The target was a KEOPS complex subunit from Archaea.

Target sequence: MAIEVTIELDYDSEAEALAILGAISPDNAPYAEAERIGTMLVIKAASRTPAQMLHTMEDLLACVKVAEETVQEAQ

Starting antibody Fv, with heavy (HC) and light (LC) chains each numbered sequentially: VH: EVQLEQSGAELMKPGASVKISCKATGYSLNVFLIEWIKQRPGHSLEWIGEISALERKAYYNEKVKGKVTFTADASSNTAYMQLSSLTSEDSAVYYCARAGKGLDYWGQGTTLTVSS VL: DIELTQSPATLSVTPGDSVSLSCRASQSVNNRLHWYQQKSHESPRLLIKYASTLVSGIPSRFSGSGSGTDFTLSINSVETEDFGVYFCQQELTRALTFGGGTKLDIK

Backbone model:
Amino acid sequence: MAIEVTIELDYDSEAEALAILGAISPDNAPYAEAERIGTMLVIKAASRTPAQMLHTMEDLLACVKVAEETVQEAQ
Amino acid sequence: EVQLEQSGAELMKPGASVKISCKATGYSLNVFLIEWIKQRPGHSLEWIGEISALERKAYYNEKVKGKVTFTADASSNTAYMQLSSLTSEDSAVYYCARAGKGLDYWGQGTTLTVSS
Amino acid sequence: DIELTQSPATLSVTPGDSVSLSCRASQSVNNRLHWYQQKSHESPRLLIKYASTLVSGIPSRFSGSGSGTDFTLSINSVETEDFGVYFCQQELTRALTFGGGTKLDIK
Repeated sequence: MAIEVTIELDYDSEAEALAILGAISPDNAPYAEAERIGTMLVIKAASRTPAQMLHTMEDLLACVKVAEETVQEAQ
Repeated sequence: EVQLEQSGAELMKPGASVKISCKATGYSLNVFLIEWIKQRPGHSLEWIGEISALERKAYYNEKVKGKVTFTADASSNTAYMQLSSLTSEDSAVYYCARAGKGLDYWGQGTTLTVSS
Repeated sequence: DIELTQSPATLSVTPGDSVSLSCRASQSVNNRLHWYQQKSHESPRLLIKYASTLVSGIPSRFSGSGSGTDFTLSINSVETEDFGVYFCQQELTRALTFGGGTKLDIK
């Protein structure tokens, strides 16, 4: 049985969304995929169990948090 | 104040090429994508594609593959759409629009007429 | 591609009437649906973003609702300046797609 999660992250500009996408992409393959649509990032992840999904989400969101802090600091 | 100003109407013969411009003022073209939209008379709006000036990358609707080329010039803050091998099916109003949260700013439209 | 079906195609009303316009998506677009107004000989204008958020400067008689596949644009007490064509548009996936439009005509 597979568990799938989609996360939509809204940003104020394309430039911001691309900066976040660039910062998180190397750390999340192969278990998560991210794509920029306009000013939004769409991130999809899949796992076999809820416990695996929890770990995947914790890792992903930690990366997003660091990326957002880094982008805000550069501004 | 954000504005998108498009080049003027074009009357073209079949087989020719045309380049339509979209000049942005009030913001940098490197901050938001430009979407290109086609509207034939009495028809809905059709997404042609988009250009990211920041990435220098274009994304096209598969239906227009090989017909359309997008470019952008950061120094003039202007995006361009070139249509090639024109046919009567290309006669339409063409809009550029800024991809914010929704298409929040639109150009005034450029009417293209292709007649034999 | 995600297909958006708008109904009715044409809606004839008298100023002061209240109306609802429908947009149905072929698959879920979450809340990534926007509404535009196009008056005769004008560019489209963004009215509602994210299904229900009224854009700054748009009259409060306009409102939007729905999520997933079924969306509604409502106009409370239509004014003469409201006649034109209304389009929905999804921004969840490329290609971006528009509905066929609903023409709001004076009766």

Nothing was measured in the lab: all structures and effects on binding were predicted by a model.

## HC L33Y

The first mutant put tyrosine at HC L33 in CDR-H1, which packed against target E14, R36 and G38 and made a backbone hydrogen bond to E14. Its predicted grip was far looser than that of the starting design, the initial reference. No reliable pose emerged, perhaps because the ring was too bulky.

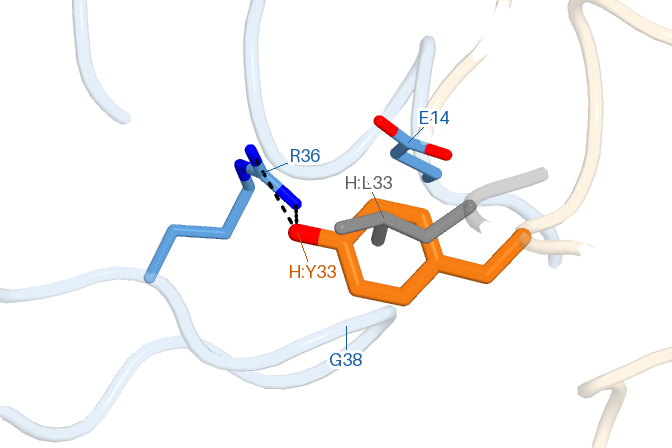
HC L33Y near target E14, R36 and G38, with the old side chain gray, the new one orange and target residues blue. Dashes in these pictures mark polar contacts in a single prediction; some don't hold up in repeat predictions, and the text doesn't count them.

## HC S52Y

HC S52, in CDR-H2, hydrogen-bonded to E14 on a target helix. Swapping in tyrosine was predicted to leave a much weaker binder. The model found no convincing placement, suggesting that tyrosine's distant hydroxyl could not stand in for serine's.

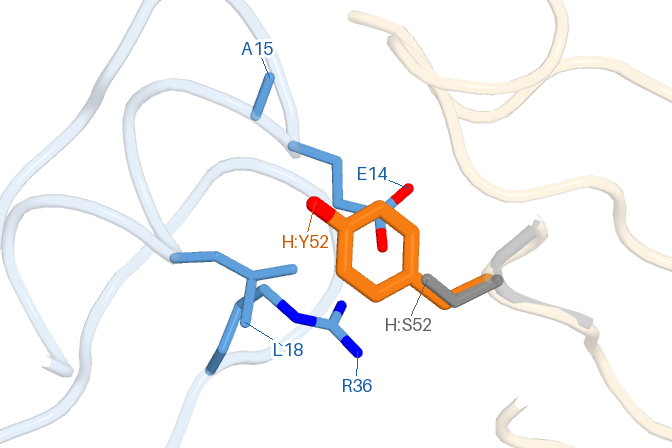
HC S52Y, laid onto the reference pose, with target E14, A15, L18 and R36.

## HC E55I

HC E55, also in CDR-H2, formed a salt bridge with target R36 and packed on L18, while sitting near the like-charged E14. With isoleucine there, predicted binding appeared sharply diminished. The pose was uncertain, but a branched, nonpolar group probably suited these charged neighbors poorly.

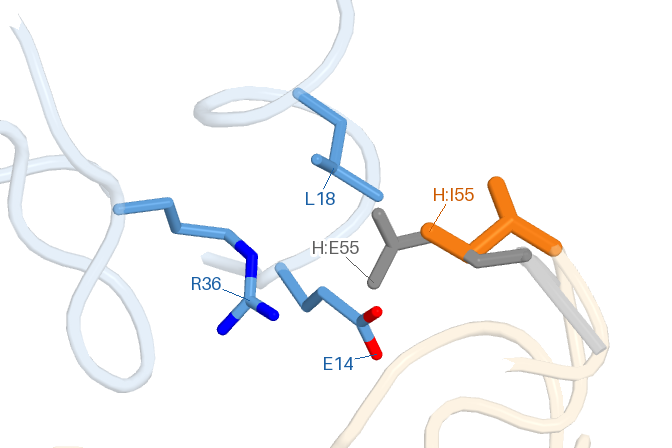
HC E55I, laid onto the reference pose, with target E14, L18 and R36.

## LC L92R

LC L92, in CDR-L3, only grazed target E8, I37 and M40. Changing it to arginine seemed to enhance predicted affinity, and this mutant became the reference. The arginine formed a salt bridge with target E8, and HC K101 gained packing on target D12. The charge pairing may have helped, though so might simply removing leucine.

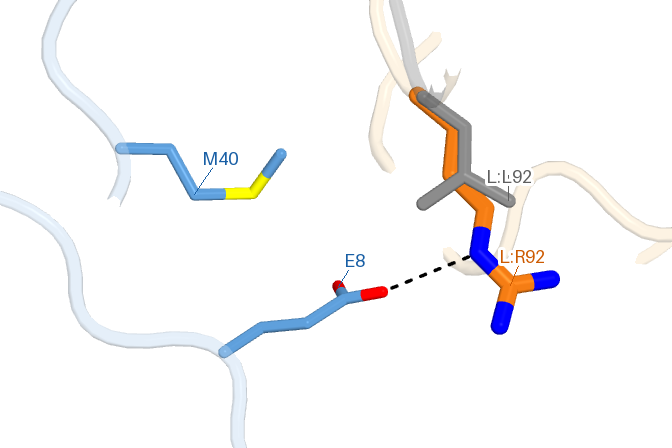
LC L92R with target E8 and M40.

## HC L33E

Glutamate next replaced HC L33, which packed on target E14 and bonded to it through the backbone. The modelled grip was far looser, with no dependable pose. A negative charge was probably unwelcome beside E14; together with the tyrosine result, this suggested a need for a modest hydrophobic side chain.

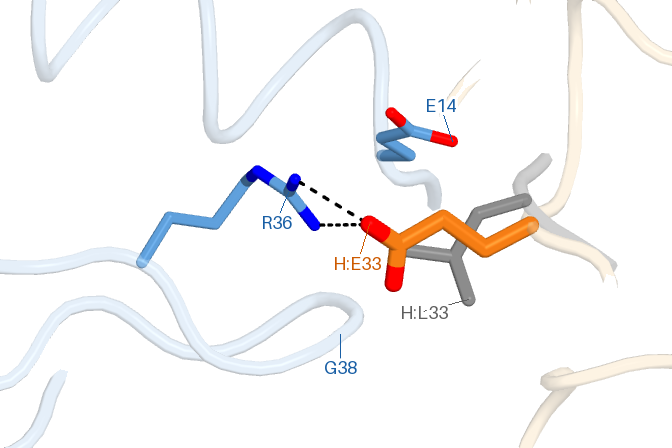
HC L33E with target E14, R36 and G38.

## HC K101R

HC K101, in CDR-H3, packed against D12 in a target loop and formed a salt bridge with it. Swapping in arginine was expected to make a far weaker binder. The complex could not be modelled confidently. Since the charge was preserved, lysine's slimmer shape probably mattered too.

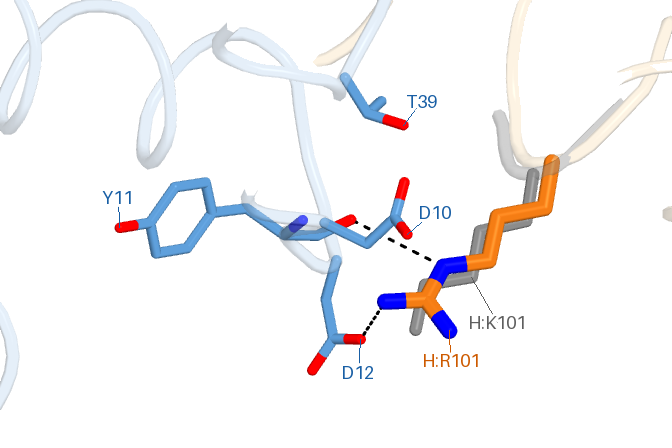
HC K101R with target D10, Y11, D12 and T39.

## HC E55Q

This change kept the shape of HC E55 but removed the charge that faced target R36 and E14. With glutamine present, computed binding appeared unaffected, and the reference stayed. Packing on target L18 survived, while the salt bridge and an HC F32 contact with target D12 disappeared. Relief from E14's repulsion may have offset the lost attraction.

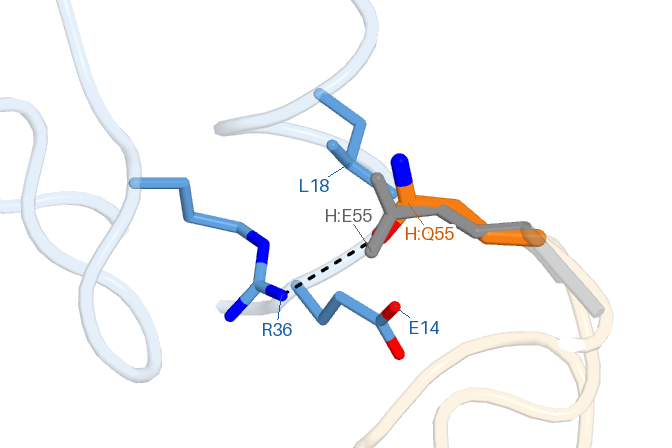
HC E55Q with target E14, L18 and R36.

## LC E91M

LC E91, in CDR-L3, lay at the fringe of target I37, G38 and M40. Methionine seemed to raise predicted affinity, and it joined LC L92R in the reference. It touched those residues just as lightly, so contacts did not explain the gain. Possibly a neutral side chain was easier to accommodate beside this nonpolar patch.

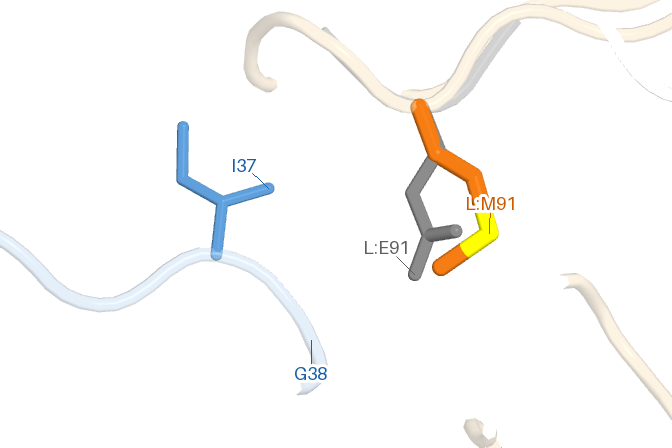
LC E91M with target I37 and G38.

## LC R32M

Methionine was then tried at LC R32 in CDR-L1, which formed salt bridges with target E8 and D10 and packed on E8 and M40. The predicted grip loosened greatly. Methionine packed on D10 and M40; elsewhere, HC L33 gained packing on target R36 and G38, and HC Y59 hydrogen-bonded to R36. Apparently none of this replaced the charge pairing with the acidic strand.

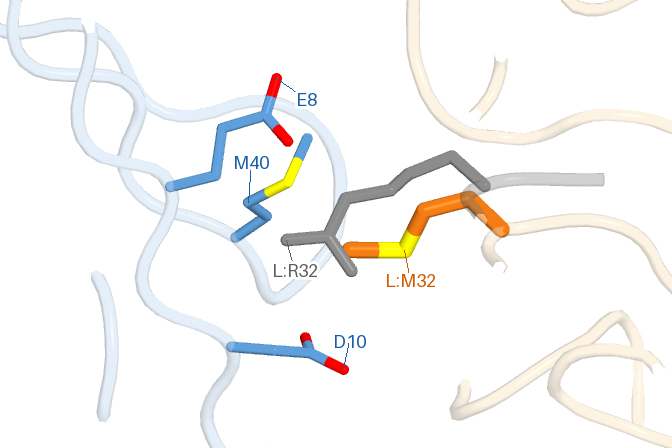
LC R32M with target E8, D10 and M40.

## HC E55Q revisited

HC E55, still paired with target R36 and close to E14 and L18, was changed to glutamine again, now alongside LC E91M. The swap was predicted to leave an equally good binder and was not kept. Glutamine packed on L18 and this time hydrogen-bonded to R36, while HC L33 gained packing on target R36 and G38. Polarity seemed more important here than charge.

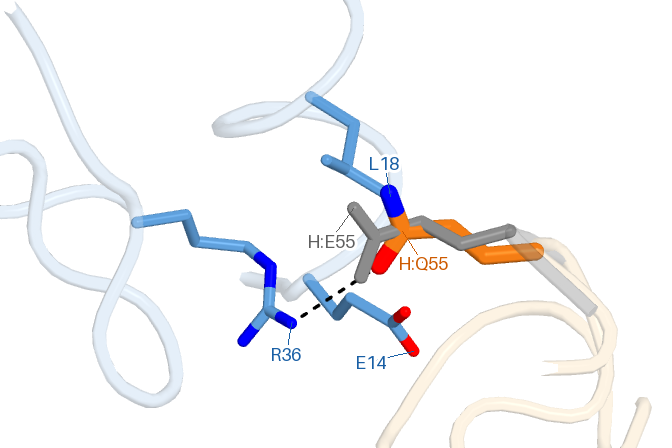
HC E55Q with target E14, L18 and R36.

## HC L54F

HC L54, in CDR-H2, rested on A15 and L18 of the target helix. With phenylalanine in its place, modelled binding appeared diminished. The ring kept L18 but lost A15, suggesting that leucine fitted this hydrophobic surface more closely.

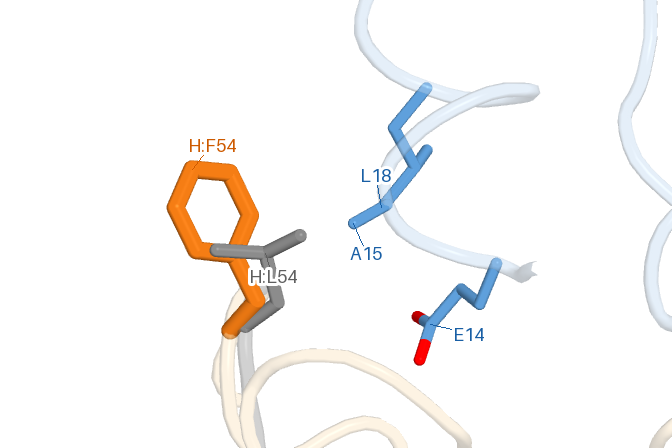
HC L54F with target E14, A15 and L18.

## HC A99R

HC A99, in CDR-H3, barely reached target T39. Arginine seemed to enhance computed affinity and was carried into the reference. It packed on target G38, as HC L33 now did too. HC K101 added packing on target Y11, and LC R32 hydrogen-bonded to the backbone of target E8. Arginine made no salt bridge, so the benefit probably came from filling space and settling neighboring contacts.

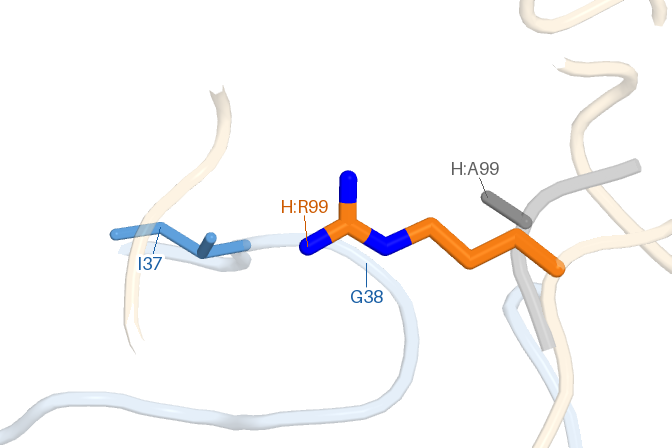
HC A99R with target I37 and G38.

## LC Y50L

Leucine replaced LC Y50, a CDR-L2 residue that packed on target D10. The predicted grip was about as tight as before, and the reference was unchanged. Leucine made no lasting contact, and HC K101 lost its packing on target D12, so the tyrosine's contribution was probably small.

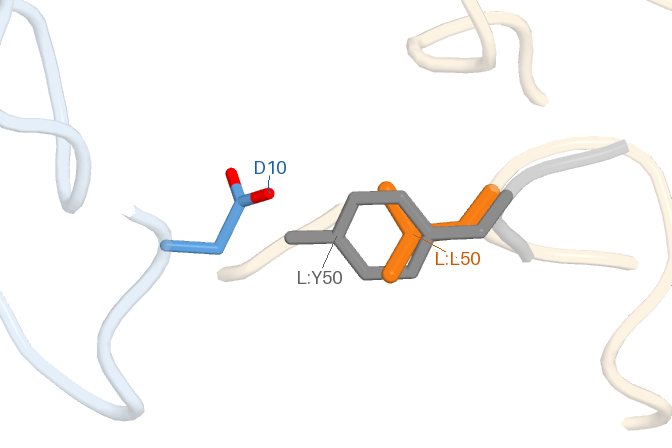
LC Y50L with target D10.

## LC R92A

This mutant trimmed LC R92, a salt-bridge partner of target E8, to alanine. The model predicted a roughly equivalent binder, and arginine stayed. Alanine only brushed target M40, while HC K101 lost target Y11 and LC R32 lost its bond to the E8 backbone. The salt bridge looked dispensable in this background, so the earlier gain may have owed something to losing leucine.

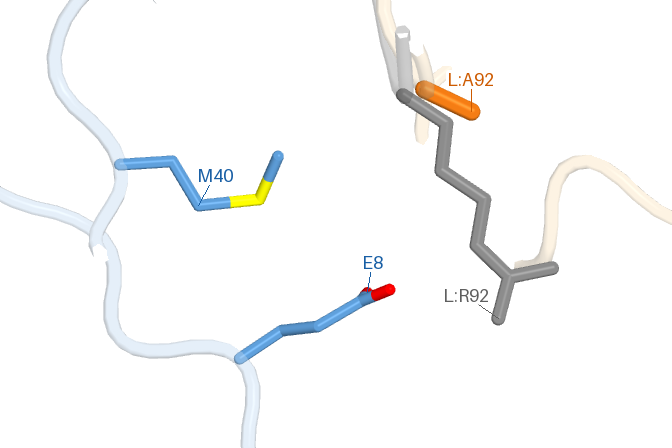
LC R92A with target E8 and M40.

## HC F32K

HC F32, in CDR-H1, packed on S13 in a target loop. In the presence of lysine, predicted binding appeared greatly diminished. That was despite continued packing on S13, a new salt bridge to target D12 and a hydrogen bond from HC Y59 to target R36. HC L33 lost its backbone bond to target E14. The aromatic ring may have helped to shape CDR-H1.

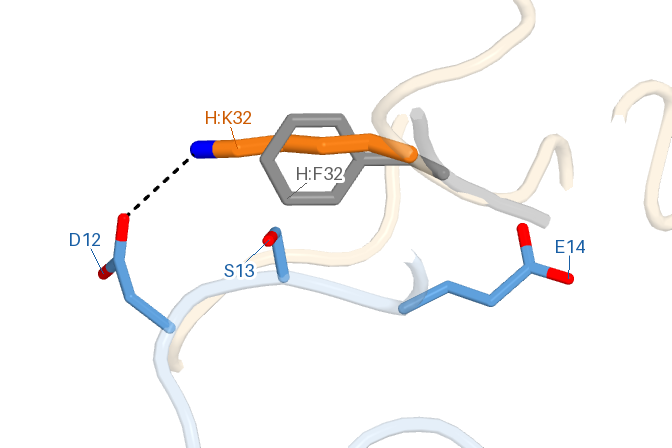
HC F32K with target D12, S13 and E14.

## HC F32Y

Tyrosine instead added a hydroxyl to the HC F32 ring that lay against target S13. This seemed to leave predicted affinity intact and was not adopted. S13 packing remained, and HC V31 gained packing on target A15, while HC L54 lost A15 and HC K101 lost target Y11. The HC L33 bond to target E14 vanished here too, so the missing ring better explained lysine's result.

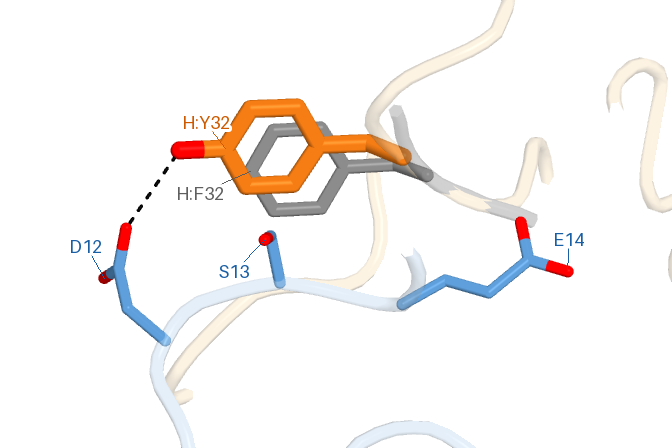
HC F32Y with target D12, S13 and E14.

## LC R94Y

Tyrosine replaced LC R94 in CDR-L3, which formed a salt bridge with target E35 and hydrogen-bonded to the backbone of the like-charged R36. The computed grip was much looser. Tyrosine packed on target I37 and bonded to the G38 backbone, while HC L33 lost its bond to target E14 and HC K101 lost Y11. Giving up arginine's hold on this strand was the likely cost.

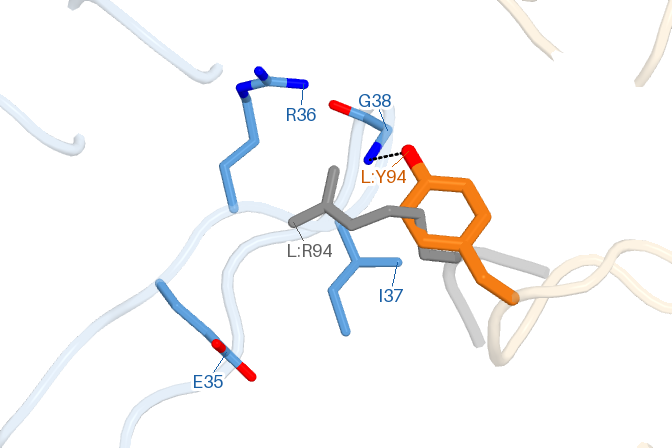
LC R94Y with target E35, R36, I37 and G38.

## HC K101M

HC K101 packed on target Y11 and D12 and paired with the charge of D12. Swapping in methionine, similarly slender but neutral, was predicted to leave a far weaker binder. No trustworthy pose was found. Taken with the arginine result, this suggested that both lysine's charge and its shape mattered.

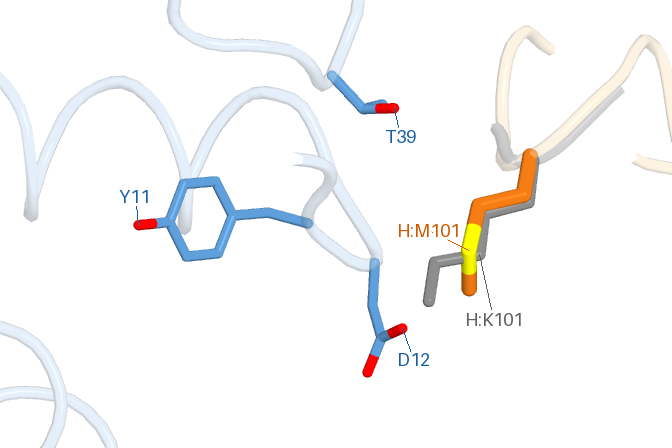
HC K101M, laid onto the reference pose, with target Y11, D12 and T39.

## The resulting design

The best design carried LC L92R, LC E91M and HC A99R. It was predicted to bind far better than the start, with moderate confidence in the modelled interface.

Final sequences: VH: EVQLEQSGAELMKPGASVKISCKATGYSLNVFLIEWIKQRPGHSLEWIGEISALERKAYYNEKVKGKVTFTADASSNTAYMQLSSLTSEDSAVYYCARRGKGLDYWGQGTTLTVSS VL: DIELTQSPATLSVTPGDSVSLSCRASQSVNNRLHWYQQKSHESPRLLIKYASTLVSGIPSRFSGSGSGTDFTLSINSVETEDFGVYFCQQMRTRALTFGGGTKLDIK

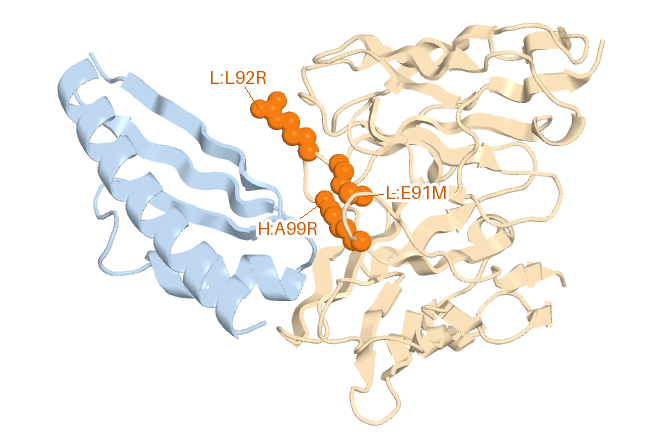
The final complex, with the target pale blue, the binder pale orange and the changed side chains as orange spheres.

## What this target wants

The predictions favored positive side chains facing the target's acidic residues: arginine at LC 32 for E8 and D10, arginine at LC 94 for E35, and specifically lysine at HC 101 for D12. Around the target helix, they favored leucine at HC 33 and HC 54, a small hydrogen-bonding serine at HC 52, an aromatic ring at HC 32, and glutamate or glutamine at HC 55. HC V31 held target E14 and A15 through backbone bonds, though it was never varied.

The predicted gains came where the original residues hardly touched the target, with methionine at LC 91, arginine at HC 99, and arginine at LC 92, where alanine later did about as well. The models argued against larger rings at HC 33, 52 and 54, a negative charge at HC 33, isoleucine at HC 55, and trading the key positive residues for neutral packing.